Q: The target is the bacterial UPF0102 protein DIC20_01105, though the sequence may be only one domain of it, and the binder is a 64-residue minibinder.
Target sequence: MPELSNRLDIGKKGEELVVQWLKKNGYKIVAQNYRSCRGEIDIIAQKNEICTFIEVKRRKSSYFALSEVITKSKQQKITFTAQKFMSERPIHSYAYRFDVALVEGLEGSETITYIEQAFRDERFSY
Starting binder sequence: SRLDFMKREMGQTYRSHKQTYDKWKEKAYTNPGYKADYELIKEIFENSKAEYEAFLKMYRAANQ

Modelled complex:
Amino acid sequence: MPELSNRLDIGKKGEELVVQWLKKNGYKIVAQNYRSCRGEIDIIAQKNEICTFIEVKRRKSSYFALSEVITKSKQQKITFTAQKFMSERPIHSYAYRFDVALVEGLEGSETITYIEQAFRDERFSY
Amino acid sequence: SRLDFMKREMGQTYRSHKQTYDKWKEKAYTNPGYKADYELIKEIFENSKAEYEAFLKMYRAANQ
Repeated sequence: MPELSNRLDIGKKGEELVVQWLKKNGYKIVAQNYRSCRGEIDIIAQKNEICTFIEVKRRKSSYFALSEVITKSKQQKITFTAQKFMSERPIHSYAYRFDVALVEGLEGSETITYIEQAFRDERFSY
Repeated sequence: SRLDFMKREMGQTYRSHKQTYDKWKEKAYTNPGYKADYELIKEIFENSKAEYEAFLKMYRAANQ
């Protein structure tokens, strides 16, 4: 069943590419796949005094789905999960941010487009 | 200071959004498959530009 294993690994490989990108860009990884009863955050990372909640989305060949990440429904799930994280794990940060990492391209030649503050929530603003 | 921190971070975000916007404007011009994501990236950039410019106006006033 290598094709099924490859499909599962493709999703996980995209996230790991973003983790490596984040580390190269000075981020410390705080958590991966952090869950709440309403949603999940793919990566939580910190750089300087900013804690960022990162969603990873792999671009499909036909079009890109940034709109799937920044819908109000998805944002509410992410911000709810972020509030759970903050209540359970106090991190000394000036600010919190919600970022999106878009992964595109063929295996071995992937590129990452990193969008800082892809959306805002008043409770998490500077 | 917290205001200096905000100035630096909002400026970095604005510049990062501008770079992404410029790249995606070119992508969308040549490939309609990028158009929907380009329009959202454009909105993100325009919002951060407006917020940064408004912040700078307030920042300069606070320092006078």
How does this design sit on the target before anything is changed?

A: Two binder helices lie against it. On helix 1, Phe5 packs on the target's Glu49, Ile50, Tyr94 and Ala95, Met6 and Met10 rest on its Tyr126, and the side chain of His17 hydrogen-bonds to the backbone of its Glu116. Further along, Trp24 packs on the target's Leu102 and Thr113, and Lys27 pairs with its Glu104. On helix 2, Tyr34 packs on the target's Arg59 and hydrogen-bonds to Glu104, Asp37 reaches the backbone of Ala65 and Leu66, Leu40 covers Leu66, Ser67 and Ile70, and Ile41 and Ile44 sit on Ile115. Glu51 forms a salt bridge with the target's Arg120. Each effect discussed here rests on how a structure prediction model scores the interface; structures and outcomes alike are computed, not measured.

Q: Take F5M/Q12R/T13R/L40I first. Three swaps are on helix 1 and one on helix 2. Which way does the variant shift affinity?

A: Neither direction; predicted affinity is about unchanged, and the starting design remains the incumbent. Met5 loses the steady contacts Phe5 had. Arg12 gains a salt bridge with the target's Glu116 but comes close to its Arg97, a like charge, while Arg13 packs on Glu116 and Gln117 where Thr13 had a hydrogen bond. Ile40 covers the same target residues as Leu40. Gains and losses may offset each other, but the four swaps can't be separated.

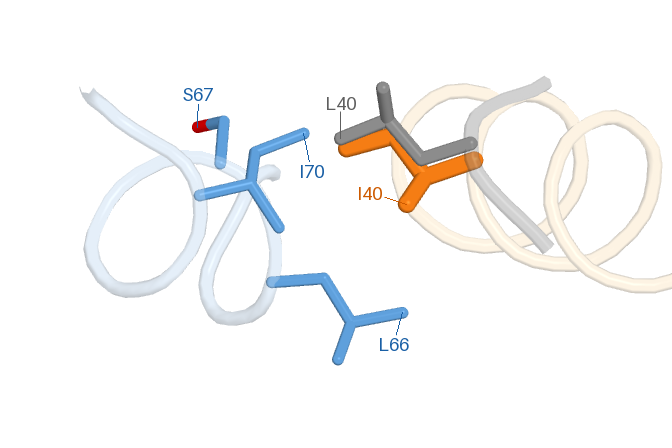
Close-up of L40I, with the old side chain gray, the new one orange and the target's Leu66, Ser67 and Ile70 blue. Dashes in these pictures mark polar contacts in a single prediction; only those that persist from model to model count as bonds in the text.

Q: Next is F5V/Y34E, which shortens the side chain at one end of the interface and puts an acid in place of Tyr34 on helix 2. Better, worse or a tie?

A: Worse, by prediction, so the incumbent stays. Val5 touches only the target's Tyr94, whereas Phe5 also covered Glu49, Ile50 and Ala95. Glu34 gives up both the packing on Arg59 and the hydrogen bond to Glu104, and packs on Ser62 instead. The binder's Lys27 also loses its salt bridge with Glu104. A likely factor is the negative charge placed near the target's acidic Glu104, though the pair doesn't show which swap costs more.

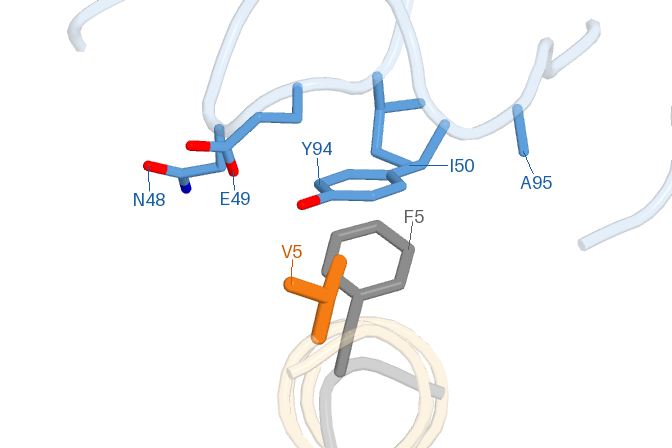
Close-up of F5V, with the target's Asn48, Glu49, Ile50, Tyr94 and Ala95.

Q: H17N/N47R changes a histidine that holds the backbone of the target's Glu116, and an asparagine on helix 2 with no steady contact. Is the variant a weaker or stronger partner?

A: Stronger, it appears from the prediction, and it becomes the incumbent. Asn17 makes the same kind of hydrogen bond to the Glu116 backbone as His17 did. Arg47 finds something new, hydrogen bonds to the backbone of the target's Gln117 and Ala118. Those added bonds may account for the gain, but the swaps came together, so neither can be credited alone.

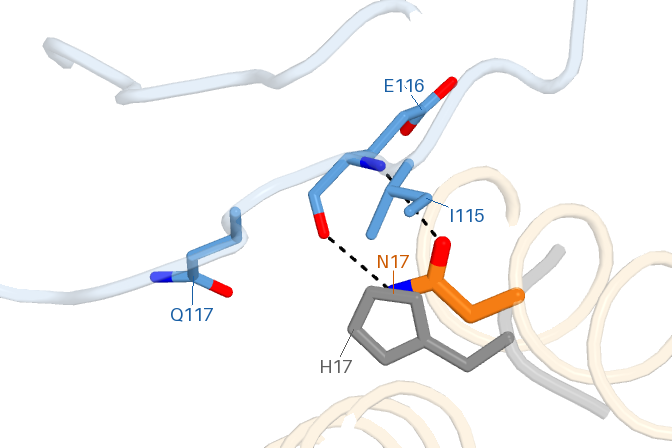
Close-up of H17N, with the target's Ile115, Glu116 and Gln117.

Q: Now N17K/D37L. One swap puts a lysine at the Glu116 contact; the other puts a greasy side chain where Asp37 pairs with the target's Arg59 and hydrogen-bonds to the backbone of Leu66. How would you categorise it?

A: Affinity-reducing, and by a large margin in the prediction; the incumbent is kept. The model doesn't settle on a trustworthy placement for this variant, so its new contacts can't be read. Leucine can't replace the charge of Asp37 opposite Arg59, which probably contributes, but Lys17 may be just as much to blame.

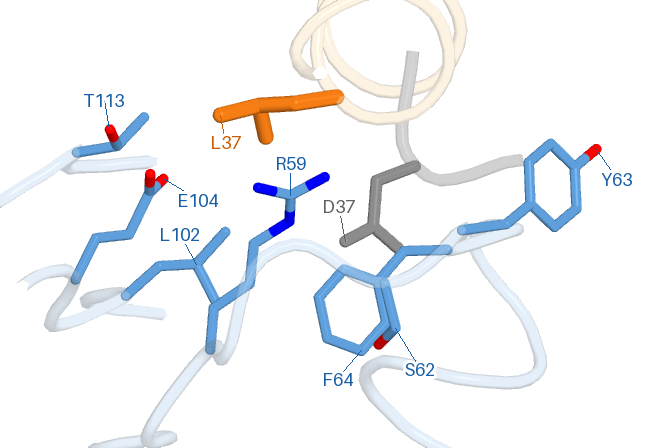
Close-up of D37L, with the target's Arg59, Ser62, Tyr63, Phe64, Leu102, Glu104 and Thr113.

Q: Y34K stands alone. Lysine could pair with the target's Glu104, but it replaces an aromatic ring resting on Arg59. Does it bind less well than the incumbent?

A: Yes, less well, according to the prediction, so it isn't carried forward. Lys34 does form the salt bridge with Glu104. However, it also sits near Arg59, a like charge, and no longer packs on it, and the backbone hydrogen bond from the binder's Gly33 to Arg59 disappears. The likeliest reading is that one salt bridge doesn't make up for what the tyrosine did at Arg59.

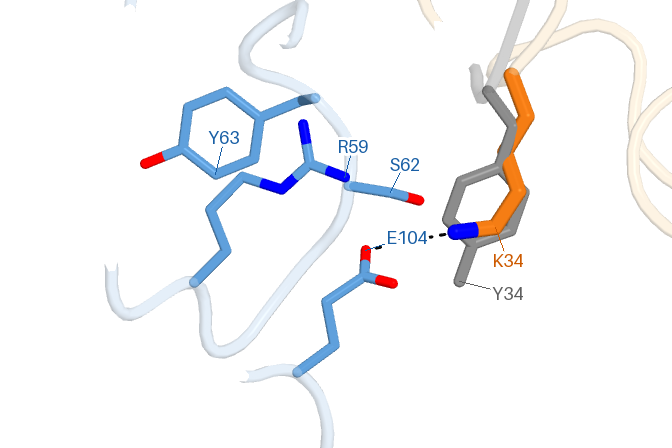
Close-up of Y34K, with the target's Arg59, Ser62, Tyr63 and Glu104.

Q: Q19K is on helix 1, at a position with no steady contact to the target. Does adding a positive charge there reduce binding?

A: No, binding is predicted to hold at about the same level, and the incumbent is unchanged. Lys19 has no steady target contact either. Small shifts appear elsewhere, such as Thr20 reaching the backbone of the target's Tyr114 while Arg2 leaves Tyr94. The simplest inference is that this side chain is too far from the target to matter much.

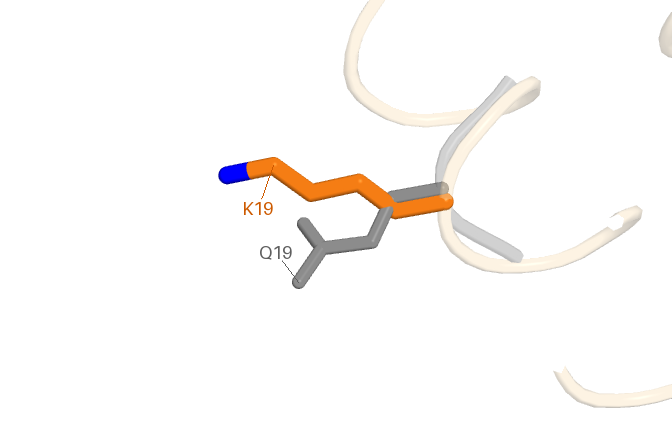
Close-up of Q19K, where no target residue is close enough to be drawn.

Q: F5N/I41M puts a polar side chain at position 5 and a longer, flexible one at position 41, which sits on the target's Ile115. Which direction for affinity?

A: Downward; affinity is predicted to drop, and the incumbent stays. Asn5 retains only the contact with the target's Tyr94, losing Asn48, Glu49 and Ile50. Met41 still packs on Ile115. Elsewhere, Trp24 loses a hydrogen bond to Thr113 and Lys27 its salt bridge with Glu104. A polar side chain probably suits the greasy part of the Phe5 site poorly, though Met41 could also contribute.

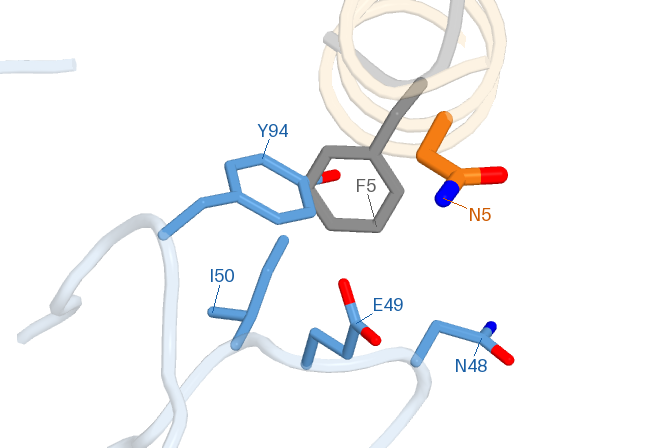
Close-up of F5N, with the target's Asn48, Glu49, Ile50 and Tyr94.

Q: L40V trims one side chain on helix 2, where Leu40 lies over the target's Leu66, Ser67 and Ile70. What tag does it get?

A: Better, in the model's estimate, and it becomes the incumbent. Val40 still packs on Leu66 and Ile70 but lets go of Ser67. Nearby, Asp37 picks up a hydrogen bond to the backbone of the target's Ala65. The smaller side chain may let Asp37 settle closer, but the contacts alone don't firmly explain the gain.

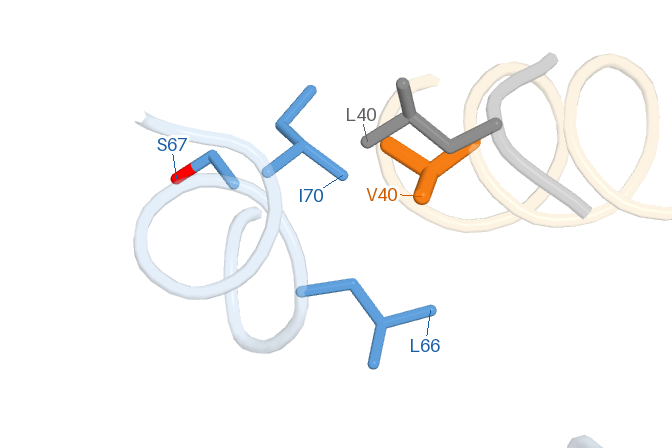
Close-up of L40V, with the target's Leu66, Ser67 and Ile70.

Q: G33E/Y34K puts an acid beside the lysine at the start of helix 2. Does the pair make a weaker or stronger partner?

A: Weaker, it appears from the prediction, so the incumbent holds. Lys34 again pairs with the target's Glu104 and again loses the packing on Arg59. Glu33 packs on Ser62, but the backbone hydrogen bond from position 33 to Arg59 is gone, and Asp37 loses its hold on Ala65. The loss fits Y34K alone, which also fared worse; what Glu33 adds is unclear.

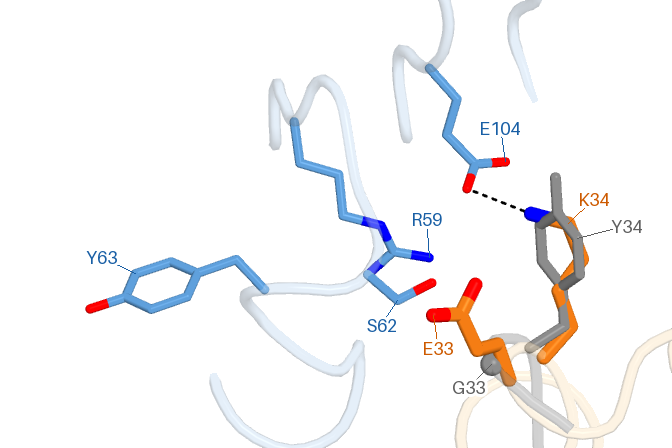
Close-up of G33E/Y34K, with the target's Arg59, Ser62, Tyr63 and Glu104.

Q: N17Y replaces the small asparagine at the Glu116 backbone with a large aromatic ring. How do you categorise it?

A: Affinity-reducing, with a large predicted drop; the incumbent is retained. No reliable placement comes out of the model, so there are no new contacts to describe. Tyrosine is much bulkier than asparagine, and a plausible reason is that this close-fitting spot has no room for it.

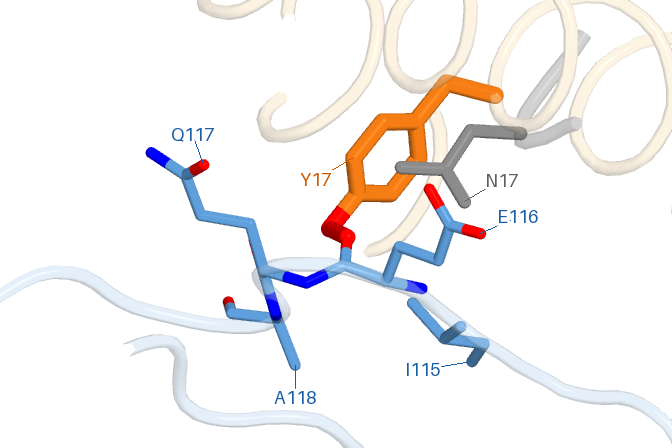
Close-up of N17Y, with the target's Ile115, Glu116, Gln117 and Ala118.

Q: M6R/Q12K/T20V/S48G spreads four swaps over both helices. Met6 packs on the target's Tyr126, Gln12 and Thr20 make only slight contact, and Ser48 has no steady one. Does this variant bind less well than the incumbent?

A: No, it is predicted to bind better, and it takes over as the incumbent. Arg6 still packs on Tyr126 and adds a hydrogen bond to its backbone. Val20 now packs on the target's Thr113. Lys12 stays at the fringe of Glu116, and Gly48 has no steady contact. The new contacts at positions 6 and 20 may help, but the group doesn't reveal which swap matters.

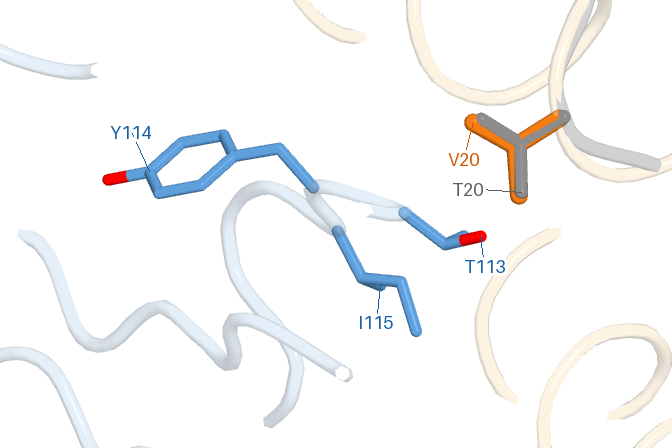
Close-up of T20V, with the target's Thr113, Tyr114 and Ile115.

Q: N17H/D37S returns histidine to position 17 and puts a short, uncharged side chain in place of Asp37. Does it reduce binding?

A: Yes, the prediction has it reducing binding by a large amount, so the incumbent stays. His17 still hydrogen-bonds to the Glu116 backbone. Ser37 loses the salt bridge with the target's Arg59 and the contacts with Ala65 and Leu66, gaining only a hydrogen bond to Glu104. The missing charge opposite Arg59 is the likelier cause, though His17 came with it.

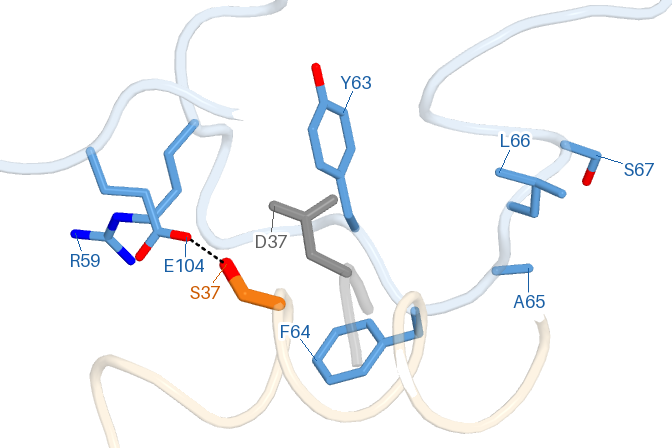
Close-up of D37S, with the target's Arg59, Tyr63, Phe64, Ala65, Leu66, Ser67 and Glu104.

Q: G33K puts a long, charged side chain where glycine's backbone hydrogen-bonds to the target's Arg59. Which way does affinity move?

A: Neither direction; affinity is predicted to stay about the same, and so does the incumbent. Lys33 makes the same backbone hydrogen bond and packs on the target's Tyr63, while Tyr34 loses its hydrogen bond to Glu104. Because the backbone makes the bond to Arg59, a new side chain needn't break it, which may be why the swap is tolerated.

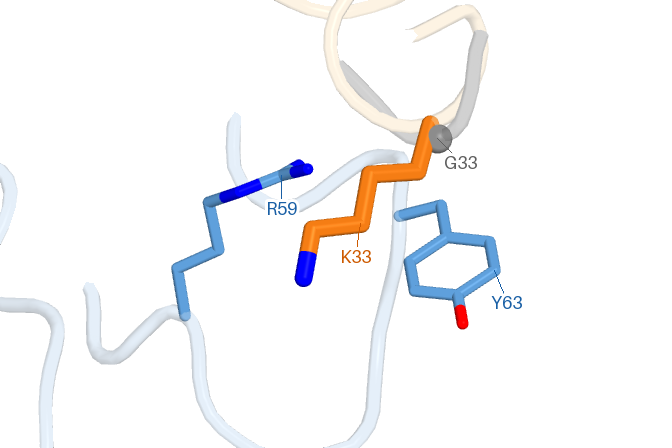
Close-up of G33K, with the target's Arg59 and Tyr63.

Q: R2K/R6P changes two arginines near the start of helix 1. Arg2 has no steady contact, and Arg6 holds the target's Tyr126. Better, worse or a tie?

A: A tie, on the prediction, with no change of incumbent. Pro6 still packs on Tyr126 but can't make the side-chain hydrogen bond to its backbone. Lys2, like Arg2, has no steady contact. That hydrogen bond seems to be worth little here, unless Lys2 hides a cost in a way the contacts don't show.

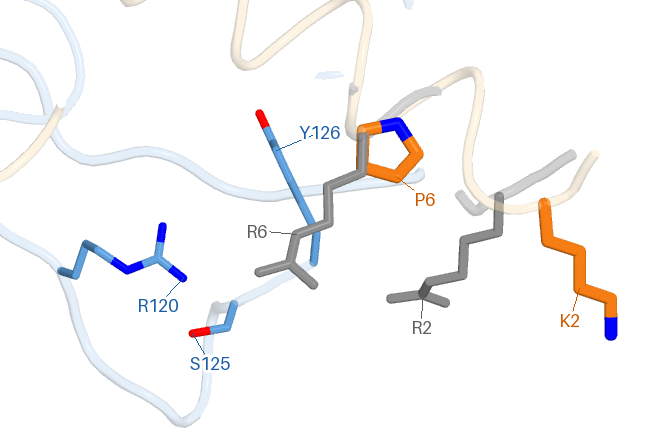
Close-up of R2K/R6P, with the target's Arg120, Ser125 and Tyr126.

Q: V20T puts threonine back at position 20, beside the target's Thr113. Is it a weaker or stronger partner?

A: Apparently neither; predicted affinity is about level, and the incumbent stays. Thr20 only grazes Thr113 and Tyr114, where Val20 packs on Thr113. The two side chains are close in size, which may be why the exchange matters so little. It also suggests that Val20 isn't the main source of the gain made by its group of four.

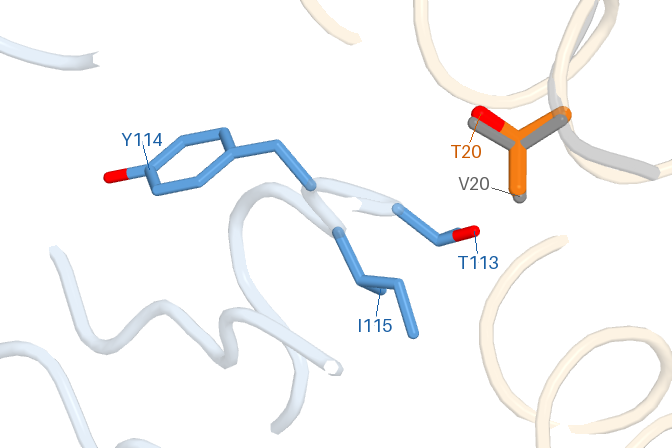
Close-up of V20T, with the target's Thr113, Tyr114 and Ile115.

Q: K12T/N17H/G33E/Y34K brings Glu33 and Lys34 together again, with His17 and a shorter side chain near the target's Glu116. What category?

A: Affinity-reducing, by prediction, and the incumbent is kept. Lys34 pairs with Glu104 but gives up the packing on Arg59, as it did before. Glu33 has no steady contact, and the backbone bond to Arg59 is lost. His17 still reaches the Glu116 backbone, and Thr12 remains at the fringe. Losing the tyrosine from Arg59 is the reason most consistent with the other Lys34 variants, though four swaps share the result.

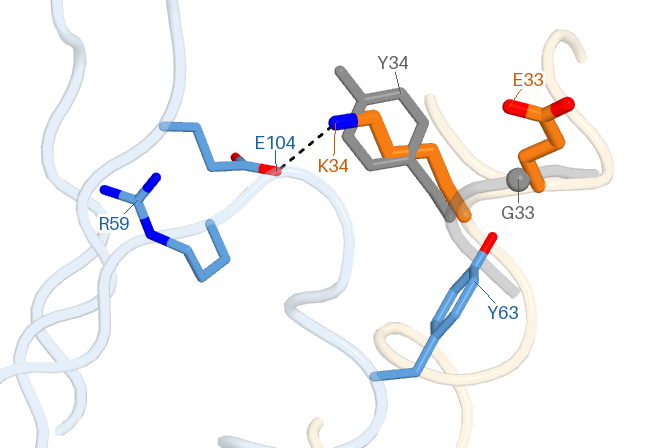
Close-up of G33E/Y34K, with the target's Arg59, Tyr63 and Glu104.

Q: R6Q/G33D pairs an uncharged side chain at Tyr126 with an acid next to Tyr34. Does it bind less well than the incumbent?

A: No, just as well, or close to it, in the prediction; the incumbent isn't replaced. Gln6 packs on Tyr126 without the hydrogen bond to its backbone. Asp33 keeps the backbone hydrogen bond to the target's Arg59 and also packs on Ser62. With those main contacts preserved, a level result is reasonable.

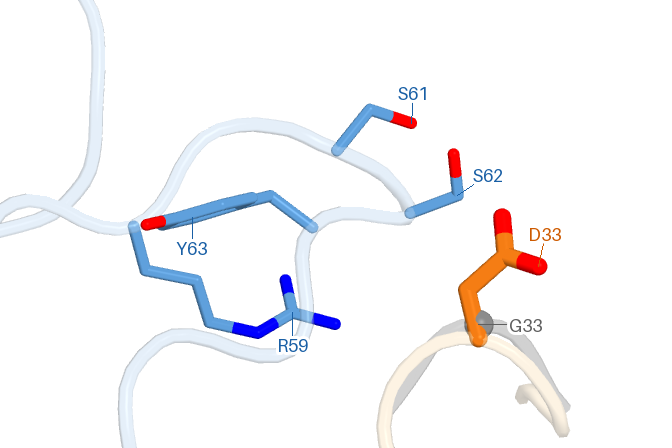
Close-up of G33D, with the target's Arg59, Ser61, Ser62 and Tyr63.

Q: Which design is the overall best, and how does it compare with the start?

A: It is the variant that brought in M6R/Q12K/T20V/S48G, on top of H17N/N47R and L40V. Its predicted affinity is far better than the starting design's, and the model is confident in its interface. Whether it really binds is unknown.
Final binder sequence: SRLDFRKREMGKTYRSNKQVYDKWKEKAYTNPGYKADYEVIKEIFERGKAEYEAFLKMYRAANQ

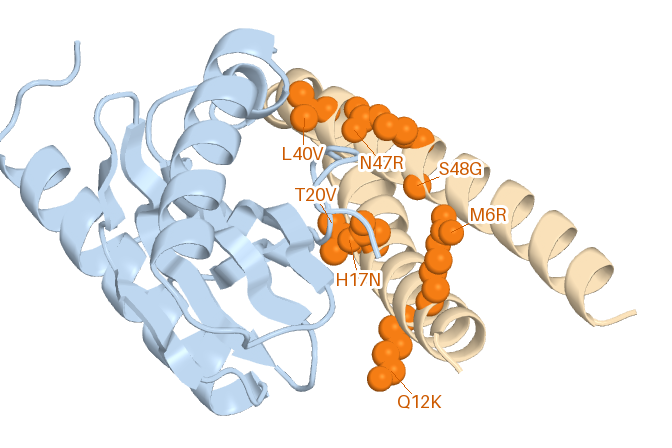
The whole final complex, with the target pale blue, the binder pale orange and the side chains that differ from the start shown as orange spheres.

Q: So what does this target want from a binder?

A: The predictions favor an aromatic side chain at binder position 34, packing on the target's Arg59 and reaching Glu104. Lysine there is worse even alone, despite its salt bridge. They also favor an acid at position 37, facing Arg59 and the backbone around Leu66; Leu and Ser both accompany large losses, though always with a change at position 17.

At position 17, a side chain that hydrogen-bonds to the backbone of the target's Glu116 is favored. Asn and His both do this, while bulky Tyr is strongly disfavored. At position 40, a compact greasy side chain suits Leu66 and Ile70, with Val preferred to Leu. Position 5 probably wants a sizeable greasy side chain near Ile50: Val and Asn appear only in worse pairs, while Met appears in a group that breaks even. Arg47, reaching the backbone near Ala118, is promising but was never tested apart from Asn17.

Other places are forgiving. Position 19 takes Lys, position 20 takes Val or Thr, and position 33 takes Lys or Asp while its backbone still bonds to Arg59. Position 6 takes Arg, Pro or Gln, each packing on Tyr126. What to avoid, then, is giving up the Tyr34 and Asp37 contacts with Arg59, or crowding the Glu116 backbone.